# A minibinder against a Dehalogenimonas methionine sulfoxide reductase

Target, peptide-methionine (R)-S-oxide reductase from Dehalogenimonas (possibly one domain of it): MSLELSRKVDDDARTFNILTPEEERIIVHKGTEPPGTGKYNKFFREGIYRCKRCNTPLFKSDTKFDSGCGWPSFDDAIPGAVKEIPDPDGRRMEIVCAACGGHLGHVFRGEHKTPKDTRMCVNSLSIDFNPEKEPKK

Starting design, a 70-residue minibinder with three helices: VLNKNVIKLLHKMVKVSEKLQKEYSKEVEKAPNGKAAKKLERSIKAIARAISAIGIEFPEEYAEFMKGFQ

A model of the two together, with the target as the first chain:
Amino acid sequence: MSLELSRKVDDDARTFNILTPEEERIIVHKGTEPPGTGKYNKFFREGIYRCKRCNTPLFKSDTKFDSGCGWPSFDDAIPGAVKEIPDPDGRRMEIVCAACGGHLGHVFRGEHKTPKDTRMCVNSLSIDFNPEKEPKK
Amino acid sequence: VLNKNVIKLLHKMVKVSEKLQKEYSKEVEKAPNGKAAKKLERSIKAIARAISAIGIEFPEEYAEFMKGFQ
């Protein structure tokens, strides 16, 4: 004997942030920002970069460096936070948020720009910066 | 033949955006969700949209412009 005792609350609508059309084009549809134009290109404040779609922490500020490539660049990710997927044409390796699959950008190796020899090239619209401490007012 | 004036324009637009990005970083430090930071963010986004629109109309010039960034 089973009774339907209560309505279930559906929380699925709150697992992802609401994206703007521009963010959706990048994160969902794998677009790329124009080079040199992202708000985080010349941004080196201390803190954490989270996935814009699901808020999962992805990169620490101490892995961010100025590669000169025109997009925010990181030499490492928080362990388990990003997933690498070959592009359909086999030329580049896409990086996505491991938790939600949202598009971040691409990873490049063999350039010898940092000791880790890794450049995770990320769209500013795919990430959201949070300071580790409350900023001064 | 590529229209070099379009390529030069795109690079100039990036230079203007870079100045706004540096100001954005300073304003975020003062007040992360403040009016000044948000105005700069909207301006940076508007420049990005304009560059994208030019790239749609001038795809070969946009591809050449892209080579400067790797």

The site centers on a target loop running from Pro34 to Arg45, together with a helix bearing Glu22, Glu23 and Arg25 and a second loop around Trp71. The binder's helix 1 follows the main loop from Gly36 onward, helix 2 reaches both that loop and the target helix, and helix 3 lies by Pro35 and Trp71.

Nothing here is measured: all structures and effects on binding are computed predictions. Each trial mutates the working design, the best one so far, and is compared with it.

## Around the target's Arg25, Gly36 and Thr37

What does S52H do in helix 2? It comes out ahead in the prediction and is carried forward. The binder's Ser52 only grazes the target's Pro34, whereas histidine rests against the target's Arg25 and hydrogen-bonds to it. The longer polar side chain probably spans a gap that serine cannot.

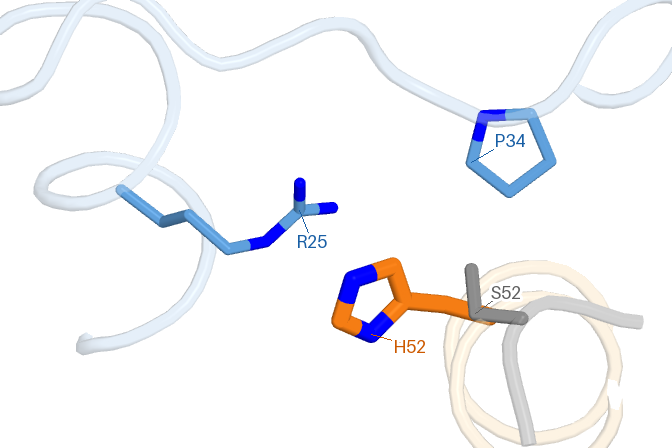
S52H near the target's Arg25 and Pro34, with the old side chain gray, the new one orange and target residues blue. Dashes in these pictures mark polar contacts in a single prediction; the description keeps to bonds found in a majority of the models.

How does S17G fare in helix 1? It comes out far behind in the prediction. Ser17 brushes the target's Gly36 and Thr37, while glycine keeps no lasting contact, and the binder's Gln21 and Lys22 lose the target's Lys42. Even a lightly touching serine may help seat the helix, and glycine's flexibility may also loosen it.

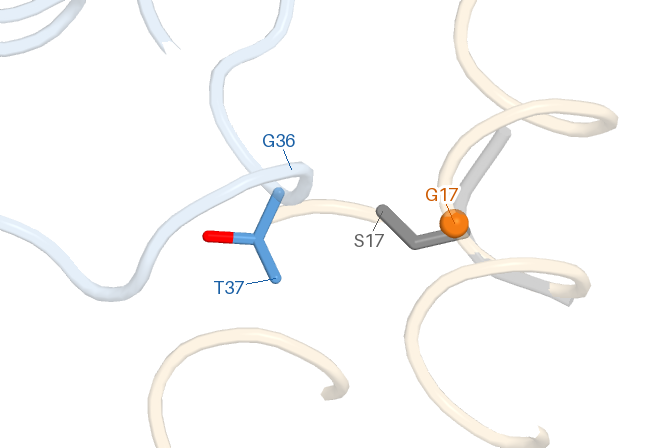
S17G beside the target's Gly36 and Thr37.

What follows from V14A/K45R/A48G? The prediction puts this variant ahead, and it becomes the working design. The binder's Lys45 sits near the like-charged target Lys39, whereas arginine forms a salt bridge with the target's Glu22. The smaller Ala14 and Gly48 touch the target loop more lightly, and the binder's Tyr62 gains the target's Pro34. Better charge pairing and a closer fit are both plausible, but no mutation is isolated.

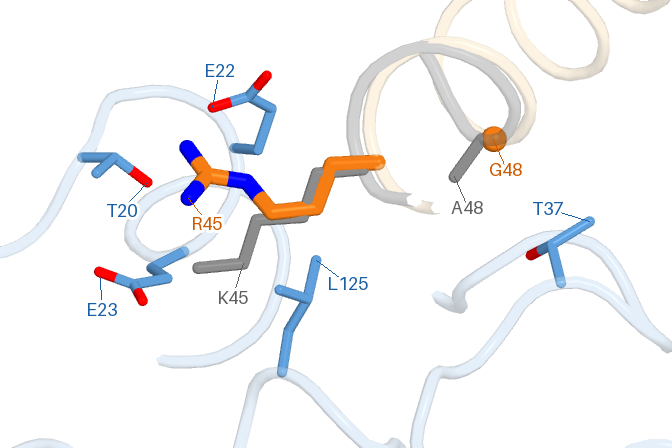
K45R and A48G with the target's Thr20, Glu22, Glu23, Thr37 and Leu125.

## Along the loop from Pro34 to Lys42

What is the effect of E18Q in helix 1? The mutation falls behind in the prediction. Glu18 lies against the target's Lys42, while glutamine only skims Lys42 and Gly36. Removing a negative charge beside a lysine may cost some attraction in this setting.

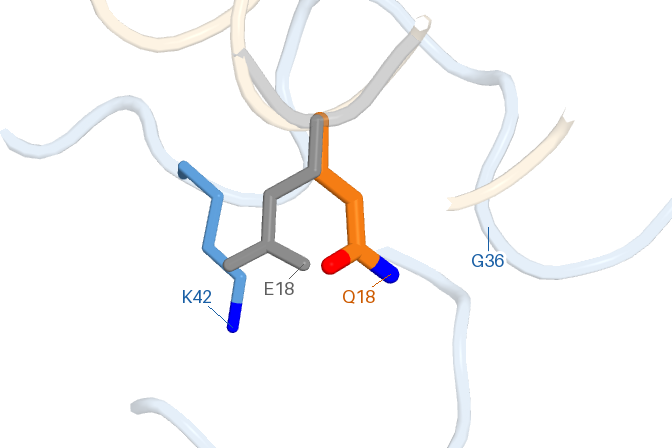
E18Q next to the target's Gly36 and Lys42.

And Q21D/Y24L/G48Q? This set lands far behind, with no dependable placement predicted for the binder. In the working design, Gln21 hydrogen-bonds to the target backbone at Gly36 and Gly38, and Tyr24 leans on the target's Lys39 and Phe43. Aspartate cannot donate those bonds, leucine lacks the broad ring, and glutamine at 48 may crowd the loop. Any of these could be responsible.

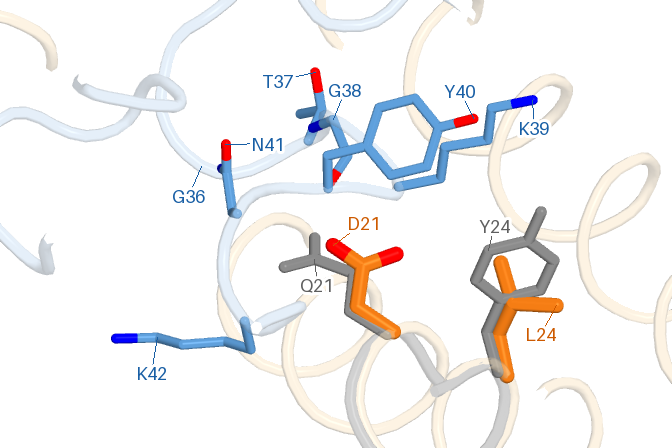
Q21D and Y24L, overlaid on the earlier pose, along the target's Gly36 to Lys42.

Where does S17T/E29W/F69H leave the design? It ends up far behind in the prediction. Thr17 gains a hydrogen bond to the backbone of the target's Gly36, but Trp29 gives up glutamate's salt bridge with the target's Arg45. His69 leaves phenylalanine's place on the target's Pro35, Gly36 and Gly70 for Trp71 and a backbone bond to Arg119. The binder's Ser25 and Tyr62 also lose contacts, so the new bonds apparently fail to cover the losses.

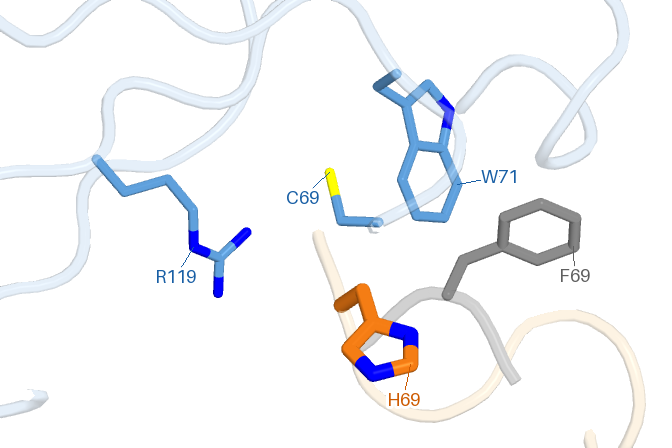
F69H, with the old binder overlaid on the new pose, near the target's Cys69, Trp71 and Arg119.

What happens with S17T/Q21T/Y62I? The variant comes out far behind, and the prediction cannot place it reliably. The mutations replace Ser17 and Gln21, both facing the target's glycine-rich stretch, and Tyr62, which covers the target's Pro34. All the new side chains branch close to the backbone and may fit awkwardly, though their effects cannot be separated.

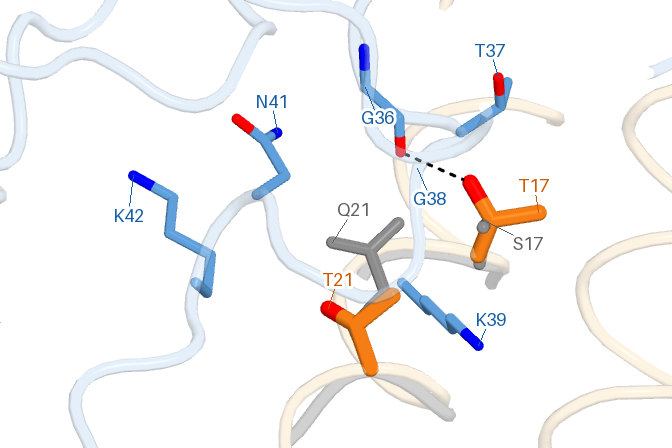
Q21T and S17T beside the target's Gly36 to Lys39, Asn41 and Lys42.

How does E18P/Q21N/E29V compare? It comes out behind in the prediction. Asn21 shifts the hydrogen bonding along the target backbone to Gly38, Asn41 and Lys42, and Pro18 still touches Lys42. However, Val29 cannot form the salt bridge with the target's Arg45, and the binder's Lys22 loses Lys42. Proline also tends to distort a helix, which may offset anything asparagine offers.

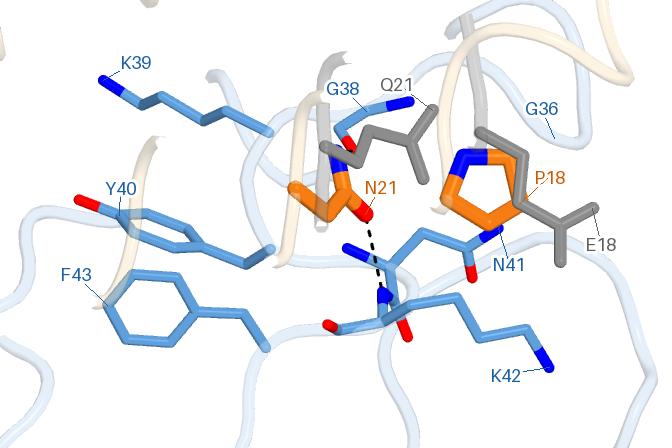
Q21N and E18P with the target's Gly36 and Gly38 to Phe43.

## The target's Lys39, Arg45 and the Thr37 bend

What does E29W/E41K/I44E bring? It drops far behind in the prediction, without a trustworthy bound arrangement. In the working design, Glu41 pairs with the target's Lys39 and Ile44 lies against the same lysine. The variant puts a positive charge in place of that partner, makes the greasy neighbor charged, and removes Glu29's bridge to the target's Arg45. Disrupted charge pairing is a likely contributor.

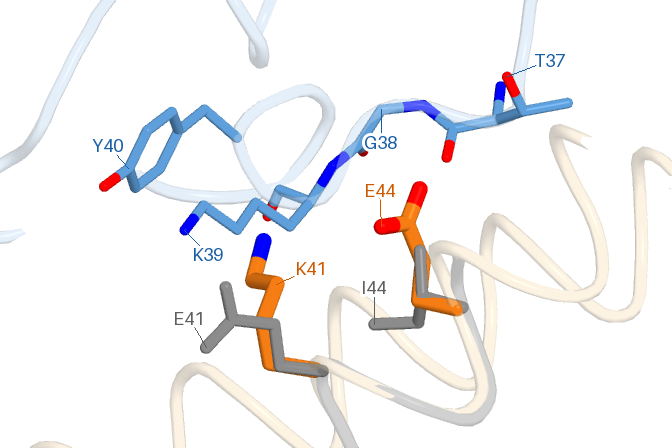
I44E and E41K, overlaid on the earlier pose, near the target's Thr37 to Tyr40.

What about V28E, late in helix 1? It comes out about level in the prediction and is not kept. Glutamate retains valine's contact with the target's Phe43, and its backbone hydrogen-bonds to the target's Arg45, while the binder's Glu29 loses its salt bridge there. The gain and loss may roughly cancel.

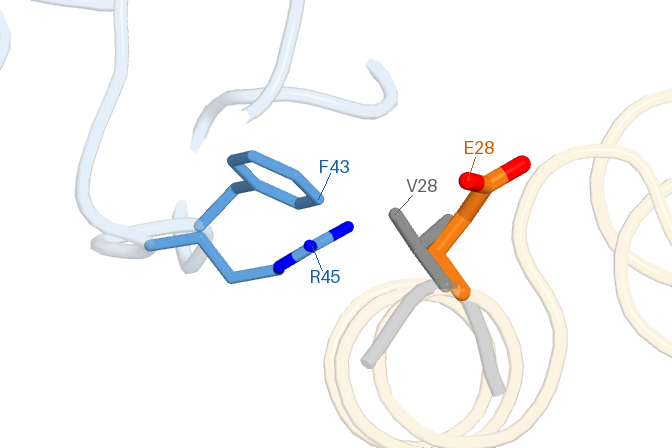
V28E with the target's Phe43 and Arg45.

How does the design respond to S17D? The prediction leaves it far behind. Aspartate presses on the target's Thr37 where serine only brushes it, and the binder loses both Glu29's salt bridge and Tyr62's contact with the target's Pro34. A larger, charged group here may push the binder out of register. Taken with the glycine trial, this suggests a narrow tolerance at position 17.

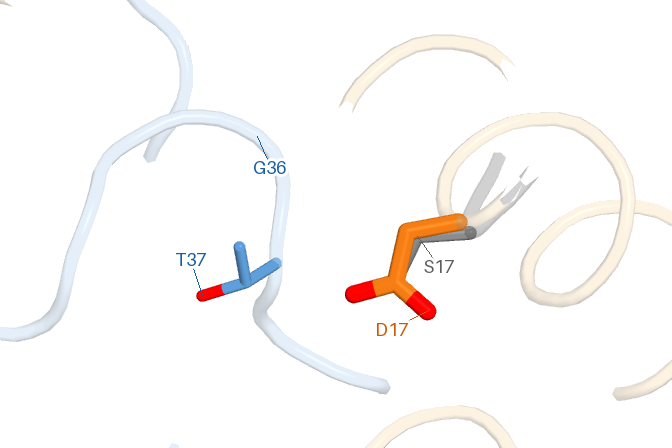
S17D next to the target's Gly36 and Thr37.

What comes of S17Y/E29N/R45N? These mutations come out far behind, with no convincing complex predicted. Tyrosine adds bulk beside the target's Gly36 and Thr37. The asparagines remove the salt bridges from the binder's Glu29 to the target's Arg45 and from the binder's Arg45 to the target's Glu22. Crowding, lost charges or both could explain the result.

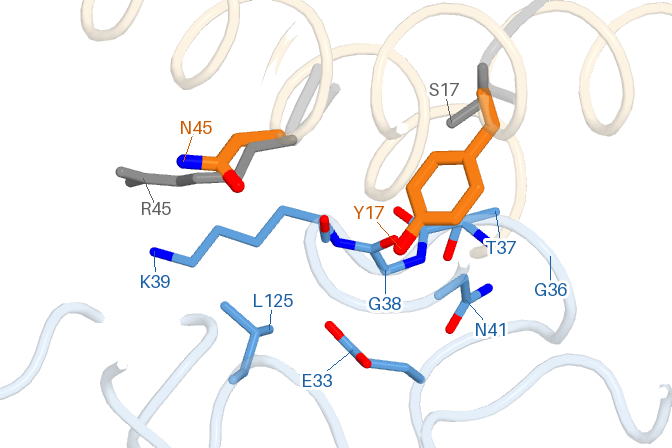
S17Y and R45N, overlaid on the earlier pose, with the target's Glu33, Gly36 to Lys39, Asn41 and Leu125.

What does G48R do in helix 2? It falls far behind, and the predicted position of the binder becomes uncertain. Gly48 sits just within touching distance of the target's Pro34 and Thr37. A spot that has held alanine and glycine probably has no room for arginine, a reading that also fits the earlier variant with glutamine here.

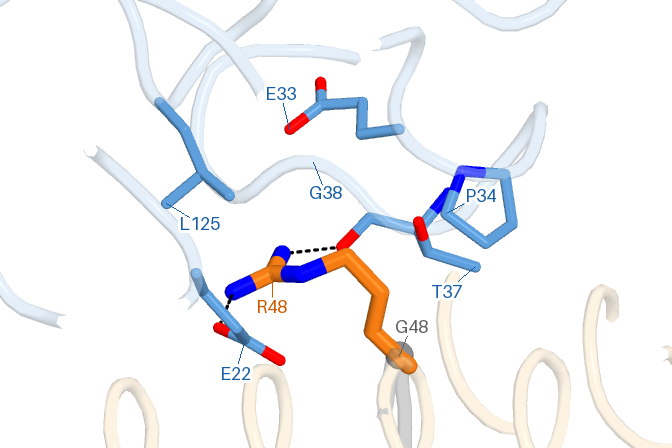
G48R among the target's Glu22, Glu33, Pro34, Thr37, Gly38 and Leu125.

And E18R/E41I/R45S? This combination finishes far behind, and the prediction finds no secure fit. Arg18 brings a positive charge toward the target's Lys42, while Ile41 and Ser45 cannot pair with the target's Lys39 and Glu22. Each mutation plausibly worsens the charge match, but their shares are unknown.

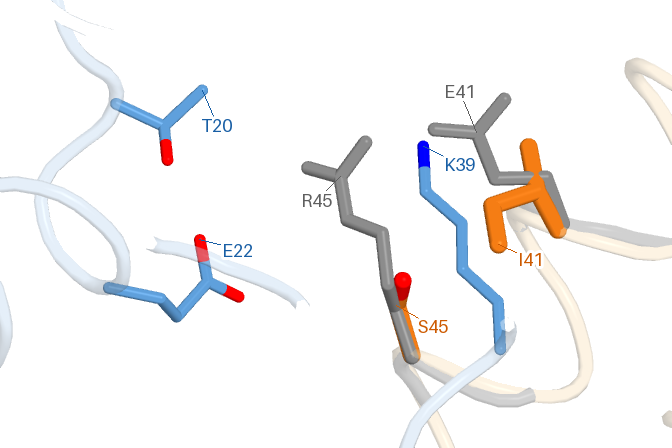
R45S and E41I, overlaid on the earlier pose, near the target's Thr20, Glu22 and Lys39.

## The Trp71 edge and the main loop

How does Y24W/R49K/F69Q fare? The prediction has it roughly even with the working design, which stays unchanged. Trp24 keeps the target's Lys39 and Phe43 and adds Tyr40, but Lys49 loses arginine's salt bridge with the target's Glu22. Gln69 trades phenylalanine's contacts for a backbone bond to the target's Arg119. Elsewhere the binder's Met66 and Gln70 gain contacts while Lys22, Ser25 and Tyr62 lose them, so the changes may balance.

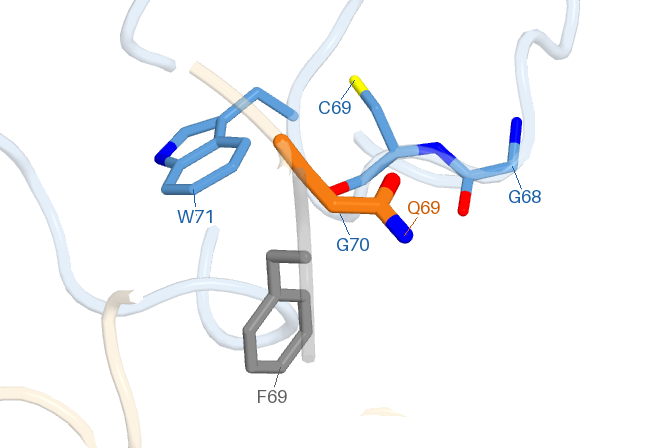
F69Q, with the old binder overlaid on the new pose, beside the target's Gly68 to Trp71.

What results from E18Q/Q21S/I51V? It comes out ahead in the prediction and becomes the working design. Ser21 hydrogen-bonds to the target backbone at Lys39 and Lys42, replacing glutamine's bonds to Gly36 and Gly38. Gln18 rests on the target's Gly36 and Lys42, and Val51 keeps Pro34 while adding Thr37. The binder's Ser17 and Ser25 gain bonds to the target backbone at Thr37 and Phe44, and Ala14 settles on Gly36.

Shorter side chains may let helix 1 lie closer to the loop. Since E18Q alone comes out behind, the gain presumably depends on Q21S, I51V or the combination.

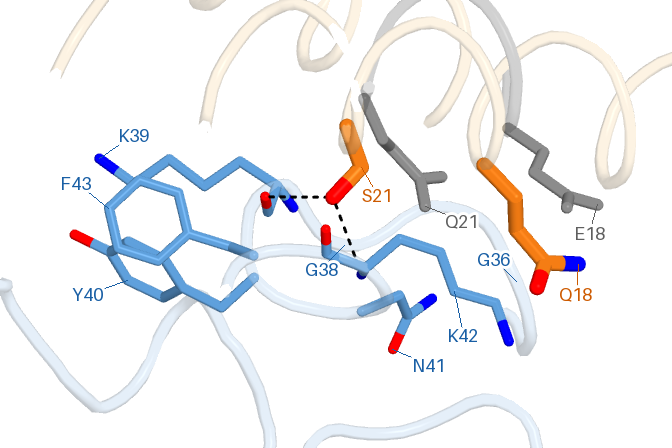
Q21S and E18Q with the target's Gly36 and Gly38 to Phe43.

## What this target wants from a binder

The best design overall carries V14A/E18Q/Q21S/K45R/A48G/I51V/S52H. It comes out far ahead of the start in the prediction, with a confidently modelled interface.

Final sequence: VLNKNVIKLLHKMAKVSQKLSKEYSKEVEKAPNGKAAKKLERSIRAIGRAVHAIGIEFPEEYAEFMKGFQ

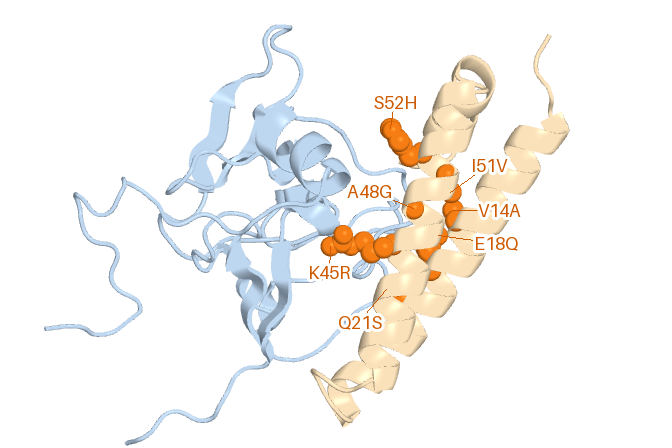
The whole final complex, with the target pale blue, the binder pale orange and side chains that differ from the start as orange spheres.

The predictions favor small side chains where the binder meets the target's main loop. Serines at binder positions 17, 21 and 25 bond to its exposed backbone, with Ala14, Gly48 and Val51 close by. Position 21 is selective, since the variants carrying aspartate, threonine or asparagine there all fall behind, although always alongside other mutations.

Around this center, the predictions favor nonpolar cover and matched charges. The binder's Tyr24 and Val28 cover the target's Phe43, Ile44 lies along Lys39, and Tyr62, Phe65, Met66 and Phe69 cover Pro34, Pro35 and Trp71. The binder's Glu41 pairs with the target's Lys39, its Arg45 now with Glu23, and its Arg49 with Glu22, while His52 rests on Arg25. Positions 24, 28, 49 and 69 appear to allow some variation.

The clearest things to avoid are glycine or aspartate at 17 and arginine at 48, each predicted to be very costly alone. Combined mutations also argue, less directly, against other bulk at those positions, proline in helix 1, and positive charges facing the target's Lys39 or Lys42.